Interviewer: The target is a flavoprotein from Thermomonosporaceae.

Target sequence: MNKVLYLIVCGAAPAPYADRLVKLAREQSWDVWVVGTPASRDFADFKALQEASGHPVRDSYKRPGEADVGMPGADAVVVAPATMNTIGKWANGICDTLATGILGESFAFNVPLVVLPFVSDAQAANPAYVRNVQFLQDCGVLFPVGIGRPGRVRDFPWEAALKALG

Starting minibinder: SEEFEEELQELIQEYHAKRSELKDLMQELKDVKELLKELEAEDDEGDEEDKEEFEILEKQYERVEKRIAELKREIPELREEIEMAREEAQ

Here is the predicted structure of the unmutated complex.
Amino acid sequence: MNKVLYLIVCGAAPAPYADRLVKLAREQSWDVWVVGTPASRDFADFKALQEASGHPVRDSYKRPGEADVGMPGADAVVVAPATMNTIGKWANGICDTLATGILGESFAFNVPLVVLPFVSDAQAANPAYVRNVQFLQDCGVLFPVGIGRPGRVRDFPWEAALKALG
Amino acid sequence: SEEFEEELQELIQEYHAKRSELKDLMQELKDVKELLKELEAEDDEGDEEDKEEFEILEKQYERVEKRIAELKREIPELREEIEMAREEAQ
Repeated sequence: MNKVLYLIVCGAAPAPYADRLVKLAREQSWDVWVVGTPASRDFADFKALQEASGHPVRDSYKRPGEADVGMPGADAVVVAPATMNTIGKWANGICDTLATGILGESFAFNVPLVVLPFVSDAQAANPAYVRNVQFLQDCGVLFPVGIGRPGRVRDFPWEAALKALG
Repeated sequence: SEEFEEELQELIQEYHAKRSELKDLMQELKDVKELLKELEAEDDEGDEEDKEEFEILEKQYERVEKRIAELKREIPELREEIEMAREEAQ
């Protein structure tokens, strides 16, 4: 069986292009399962993500009338693009959605946890944001491209997440 | 009946999901707005990559703003639908 990658997609400008990471990961034999934050459905292309991963994108718990599609256990977790909102919830134990619930449990998975943020310069300078990132880093979460935005939307460095996984 | 109770629970779940989406979108819209302000402050340099990124963010801001307006209309209507469904389930 292929190793399982959870990709958590947040509502940030690079999100429409997250299928690039899915395709790259599958070329490396990852079985990718995509989870979106509530805001991500208005940023990301869920149809493209489902087509690339071969699995439905989850952005909530099971909806009425849907079959419950269980996700296999993760062998790695990537949050990309990550927002200040999601990082803050994760660092402070707020588990108010499917995505943040998974993140709240992720430290018990004992697998690599990688974040590619896309935040403004003002957000990157926010002391609370810096503290939250430092806490996650102290817990072993990898920020391979720094804590701000690592490039333009179209040049978002999706492949850095996979490099960090080794 | 059991069918009415299931319909009521589905409406309640939809209501909470829409409220969660609205809360998150309002926060993320502020983040997009801040990014737009940062790019506007730098726009006098004529960087084509900054202009392209500004256009992407501006379209995303407009799409999210429209969705927020939709949710603000839909949530009160759904609350009323729940109220009516509760009366029918009794």

Designer: Every structure and binding outcome here is predicted, not measured.

Interviewer: What does the binder substitution Q60W do?

Designer: The calculation strongly disfavors it against the starting design, our reference. Q60, on helix 2, hydrogen-bonds to the backbone of target A13 and rests against A13 and F43. With tryptophan, no reliable binding arrangement emerges, perhaps because the ring is too bulky there.

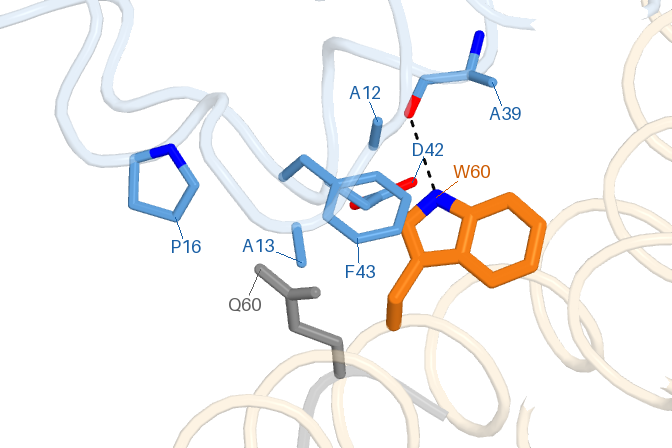
Q60W near target A13 and F43, with the old side chain gray, the new one orange and target residues blue. Only one of the repeated predictions is pictured each time, with dashes for its possible hydrogen bonds; the text counts only contacts that most of the models share.

Interviewer: And D24I, on helix 1?

Designer: It is strongly disfavored too. D24 lies against target P38 and forms a salt bridge with K89, though the target's acidic D96 is close. Isoleucine cannot pair with a charge, which may be why the binder's placement becomes uncertain.

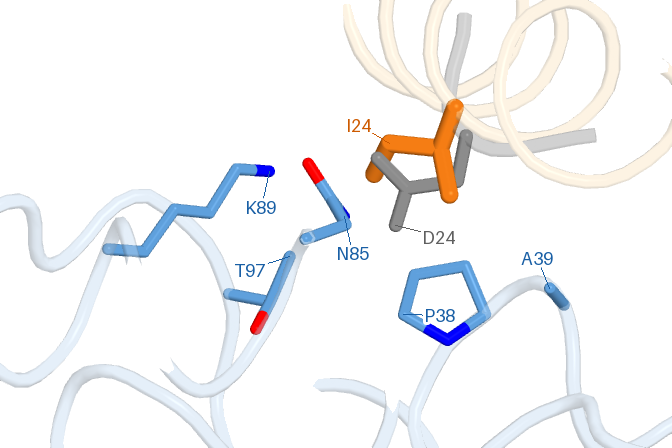
D24I beside target P38, N85 and K89.

Interviewer: What about E42K?

Designer: That variant is favored and becomes the reference. Neither side chain at this helix 1 position keeps a contact with the target, so there is no direct explanation. Elsewhere, binder E21 reaches target R41, and binder D24 hydrogen-bonds to the backbone of target A39. Binder E52 stops packing against target R154, and binder E53 loses its salt bridge to target R149.

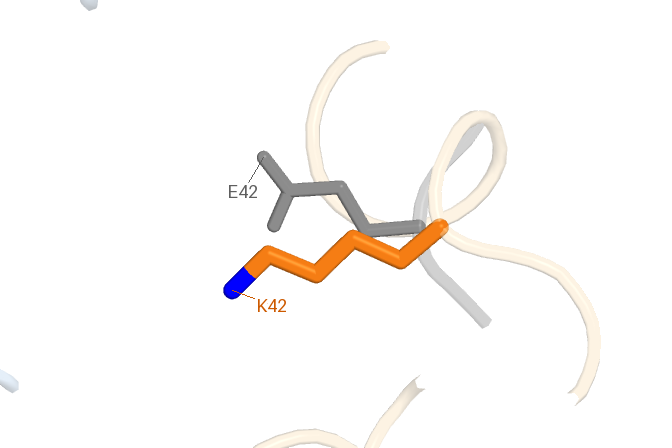
E42K, with no target residue near enough to draw.

Interviewer: How does D24L fare?

Designer: It is heavily disfavored. In this reference, D24 sits against target P38 and A39, hydrogen-bonding to the A39 backbone and to N85. Leucine, like isoleucine, leaves no dependable pose, suggesting that this spot needs a small polar group.

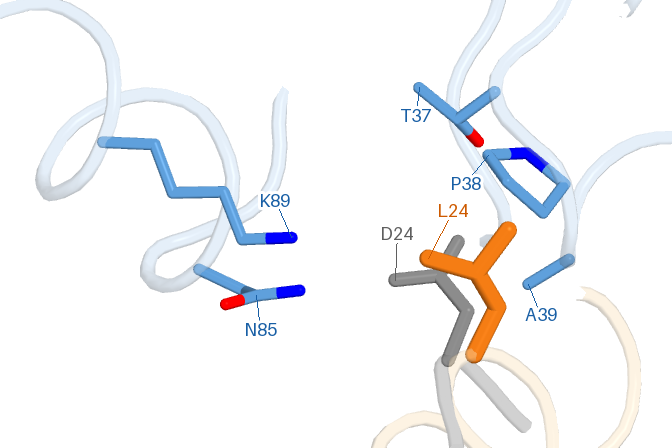
D24L overlaid on the reference pose, near target P38, A39 and N85.

Interviewer: And E53K, on helix 2?

Designer: The calculation disfavors it by a wide margin. E53 lies along target R152 and V153 and hydrogen-bonds to the V153 backbone. The lysine variant cannot be placed with confidence; a positive charge probably suits this arginine-rich loop poorly.

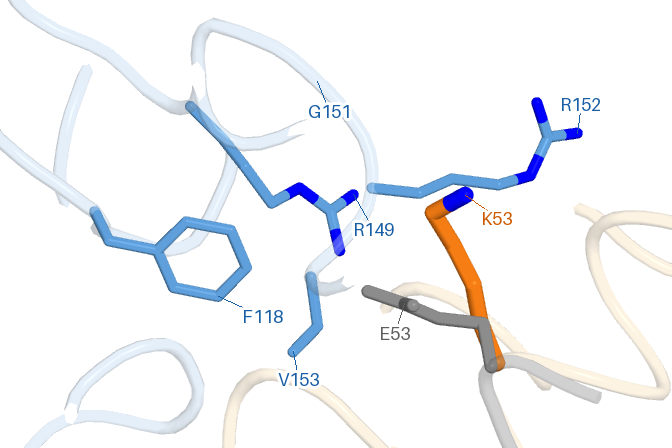
E53K overlaid on the reference pose, near target R149, R152 and V153.

Interviewer: What happens with L25M?

Designer: It is strongly disfavored. Methionine touches target A39 and D42 just as leucine does, but its helix 1 neighbors lose their hold: E21 leaves target R41, and D24 gives up target P38 and its bond to the A39 backbone. The longer side chain may unsettle how the helix sits.

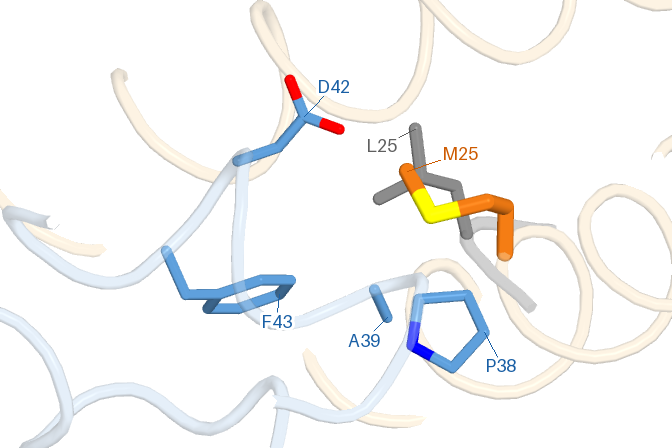
L25M beside target A39, D42 and F43.

Interviewer: What about E34L, further along helix 1?

Designer: This is favored, making E42K/E34L the reference. Glutamate only grazes target S120 and A122, whereas leucine settles against target Q123, which binder D31 stops packing against. A nonpolar side chain may cover this edge better than a charge without a partner.

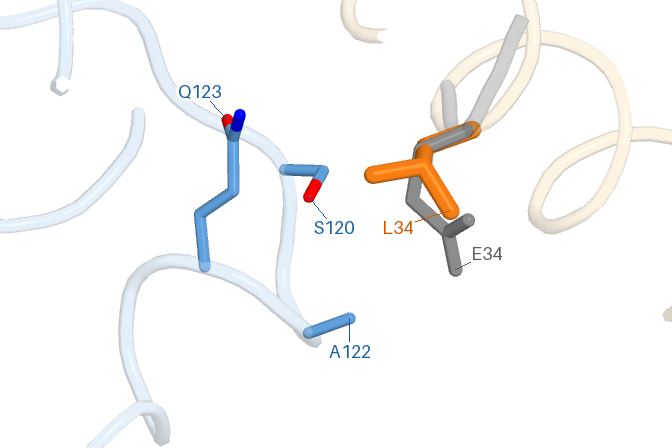
E34L near target S120, A122 and Q123.

Interviewer: And E28Q?

Designer: The calculation disfavors it. E28, on helix 1, fits against target A39, F43 and T83; glutamine trades T83 for G11. The side chains are similar in shape, so the lost carboxylate is a plausible cause.

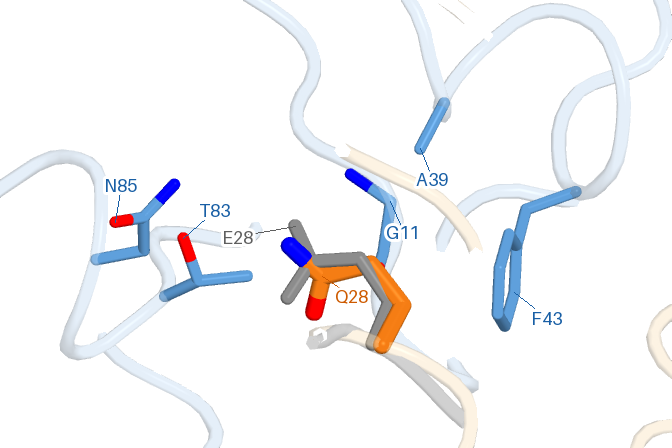
E28Q among target G11, A39, F43 and T83.

Interviewer: What does D31F do?

Designer: It comes out about level, so the reference stands. On helix 1, aspartate's hydrogen bond to target Q123 gives way to a ring lying against target F118, V119, S120 and R149. Contacts shift along the helix too: binder S20 gains a bond to target K89, while binder S20 and D24 leave target P38. Gains and losses may cancel.

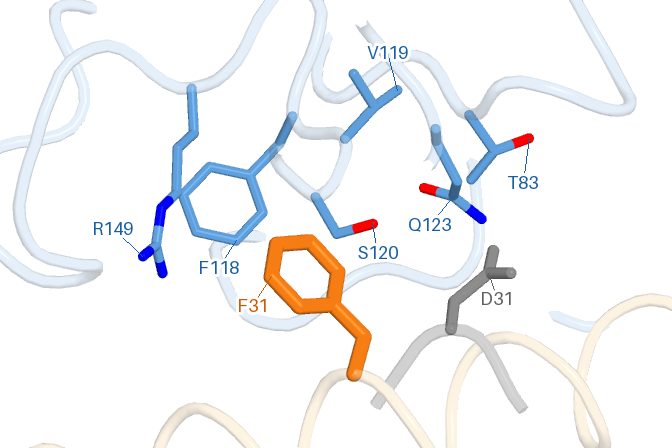
D31F near target F118, V119, S120, Q123 and R149.

Interviewer: How about E10N?

Designer: It is neither favored nor disfavored, and is not kept. Early in helix 1, glutamate just brushes target R63, and asparagine brushes target R63 and P64. Such light contact probably contributes little.

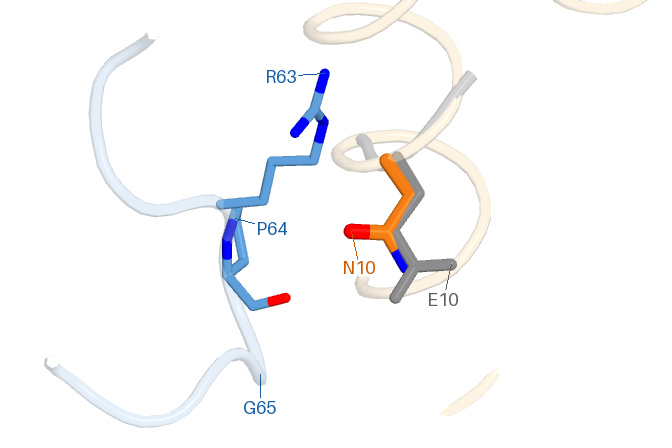
E10N near target R63 and P64.

Interviewer: And E28D?

Designer: The calculation has no real preference, so E28 stays. Aspartate meets target G11, A39 and F43, as glutamine does, and binder L25 gains target F43. That aspartate is tolerated where glutamine is not suggests charge matters more than length.

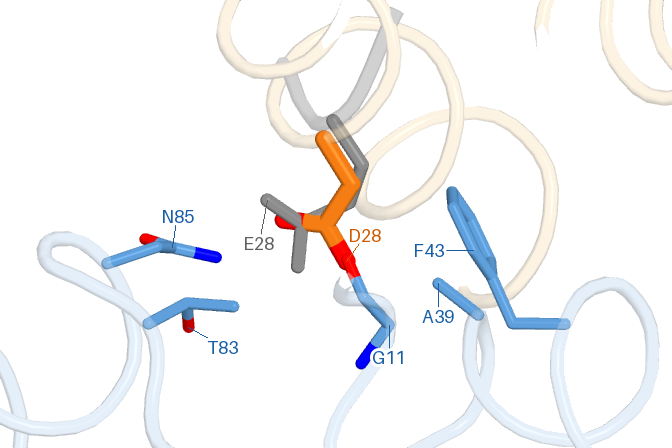
E28D among target G11, A39, F43 and T83.

Interviewer: What comes of Q13M?

Designer: The outcome is essentially unchanged, and Q13 remains. Both side chains reach from helix 1 to rest on target R63 and P64, so the amide seems dispensable.

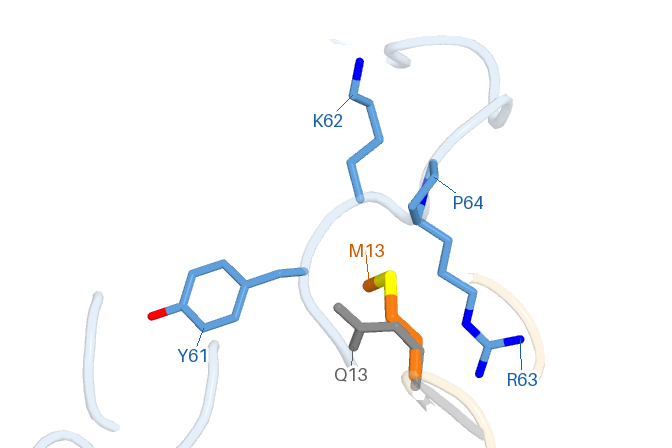
Q13M beside target R63 and P64.

Interviewer: And K37N?

Designer: That is also about even, and is not carried forward. Neither residue at this helix 1 position engages the target consistently.

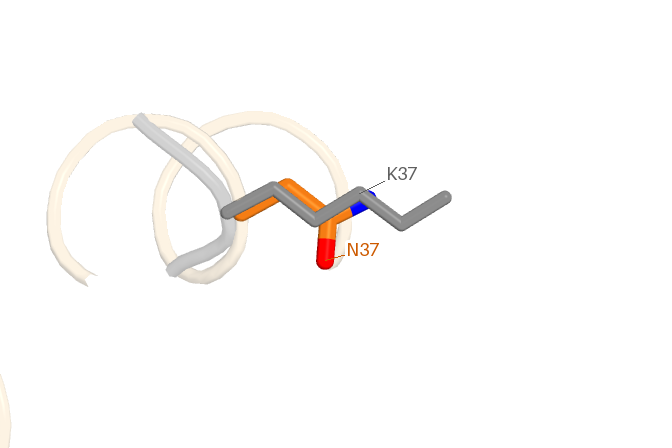
K37N, with no target residue within drawing range.

Interviewer: How does E28F fare?

Designer: It is disfavored. The ring touches target A13 and F43 but gives up A39 and T83. Although binder L25 gains target F43, binder E21, D24 and V32 lose their packing against target R41, P38 and F43, respectively. Added bulk may compound the loss of charge.

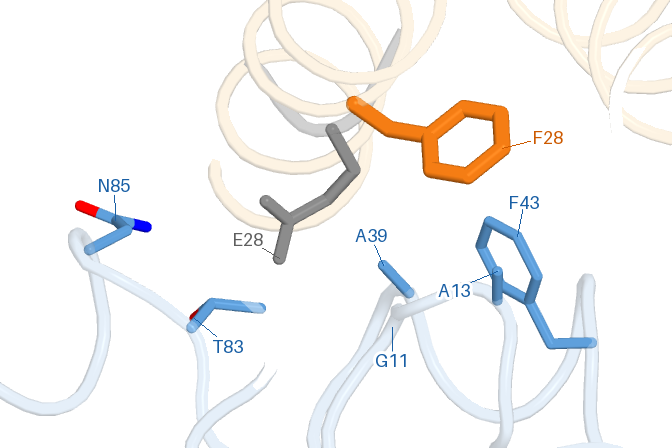
E28F among target A13, A39, F43 and T83.

Interviewer: What about L35Q, on helix 1?

Designer: The calculation favors it, and the reference becomes E42K/E34L/L35Q. Leucine lies against target F118, S120 and R149; glutamine keeps F118 and S120 and hydrogen-bonds to R149, plausibly a better match for arginine. Binder L34 leaves target Q123, but binder L25 gains target F43, and binder D31 gains target V119 and a bond to the S120 backbone.

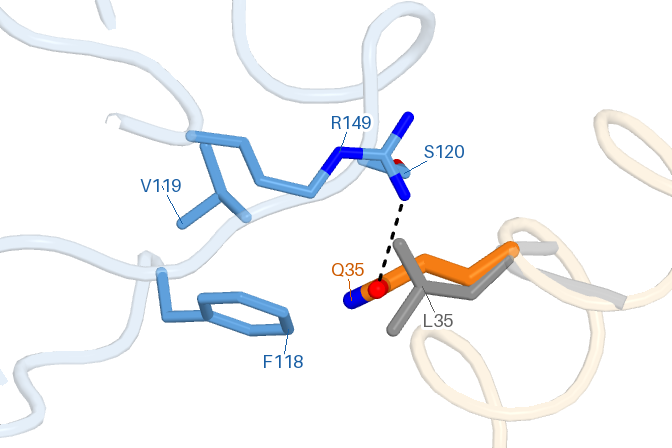
L35Q beside target F118, S120 and R149.

Interviewer: What does D31F do on this reference?

Designer: Here it is disfavored. D31 now nestles against target V119, S120 and Q123, hydrogen-bonding to S120 and Q123, while phenylalanine touches only Q123. The salt bridge to target R149 also passes from binder E38 to binder E53. The same substitution is neutral on the earlier reference, probably because aspartate has less to lose there.

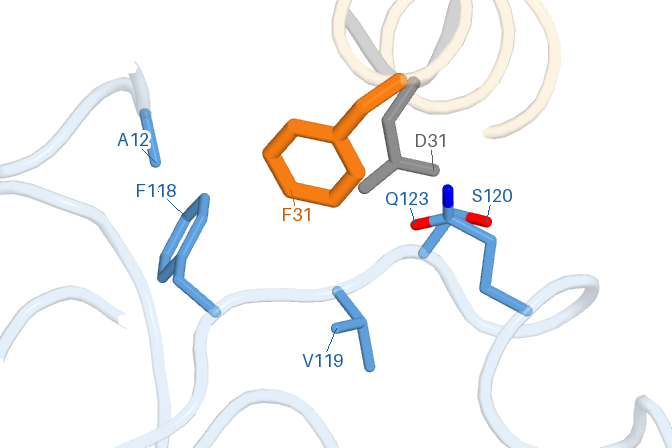
D31F near target V119, S120 and Q123.

Interviewer: And E28Q on this reference?

Designer: Again the calculation disfavors it. E28 contacts target G11, A39, F43 and T83, with a hydrogen bond to T83; glutamine retains only F43. Despite gains elsewhere, such as binder Q27 meeting target N85, binder D31 loses target V119 and its bond to the S120 backbone. The carboxylate appears to help seat this stretch of helix.

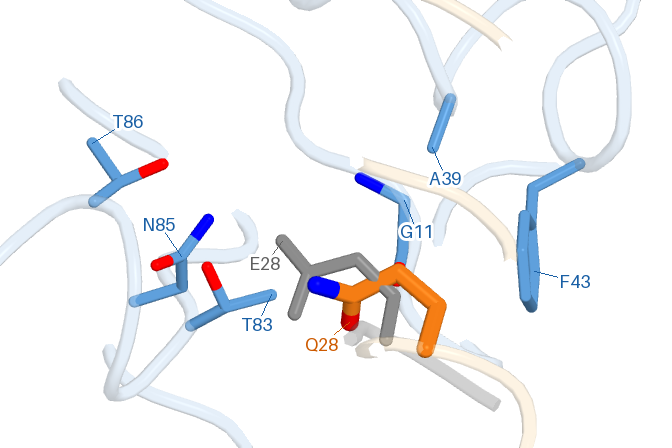
E28Q among target G11, A39, F43 and T83.

Interviewer: Which design comes out best overall?

Designer: E42K/E34L/L35Q, which is strongly favored over the start and has a confidently predicted interface.

Its sequence is: SEEFEEELQELIQEYHAKRSELKDLMQELKDVKLQLKELEAKDDEGDEEDKEEFEILEKQYERVEKRIAELKREIPELREEIEMAREEAQ

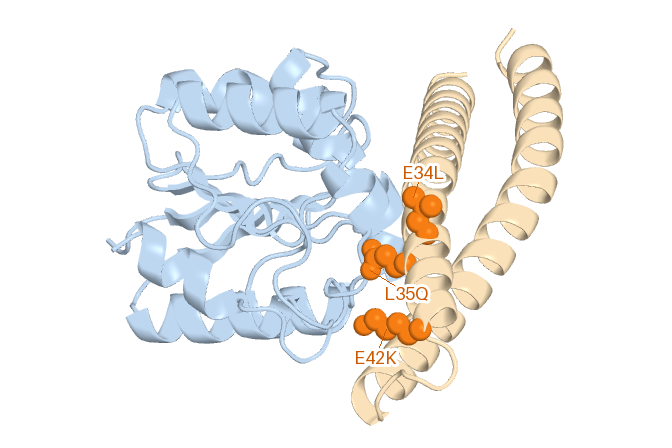
The final complex, with the target pale blue, the binder pale orange and the side chains of E42K/E34L/L35Q as orange spheres.

Interviewer: What does this target want from a binder?

Designer: The predictions favor a largely polar face on helix 1. That means aspartate at binder position 24 for target A39 and N85, an acid at 28 near target F43 and T83, and glutamine at 35 for target R149. With that glutamine present, aspartate is preferred to phenylalanine at 31, bonding to target S120 and Q123. Leucine suits binder positions 25 and 34, and lysine is favored at 42 for reasons the contacts leave open.

On helix 2, the predictions favor glutamate at 53 against target R152 and V153, and glutamine at 60 against target A13. Binder D47, E49, D50 and E52 form modelled salt bridges with target R152 or R154, though no variant tests them.

The calculation argues against hydrophobic replacements at binder position 24, methionine at 25, uncharged residues at 28, lysine at 53 and tryptophan at 60. The substitutions at 10, 13 and 37 make little predicted difference.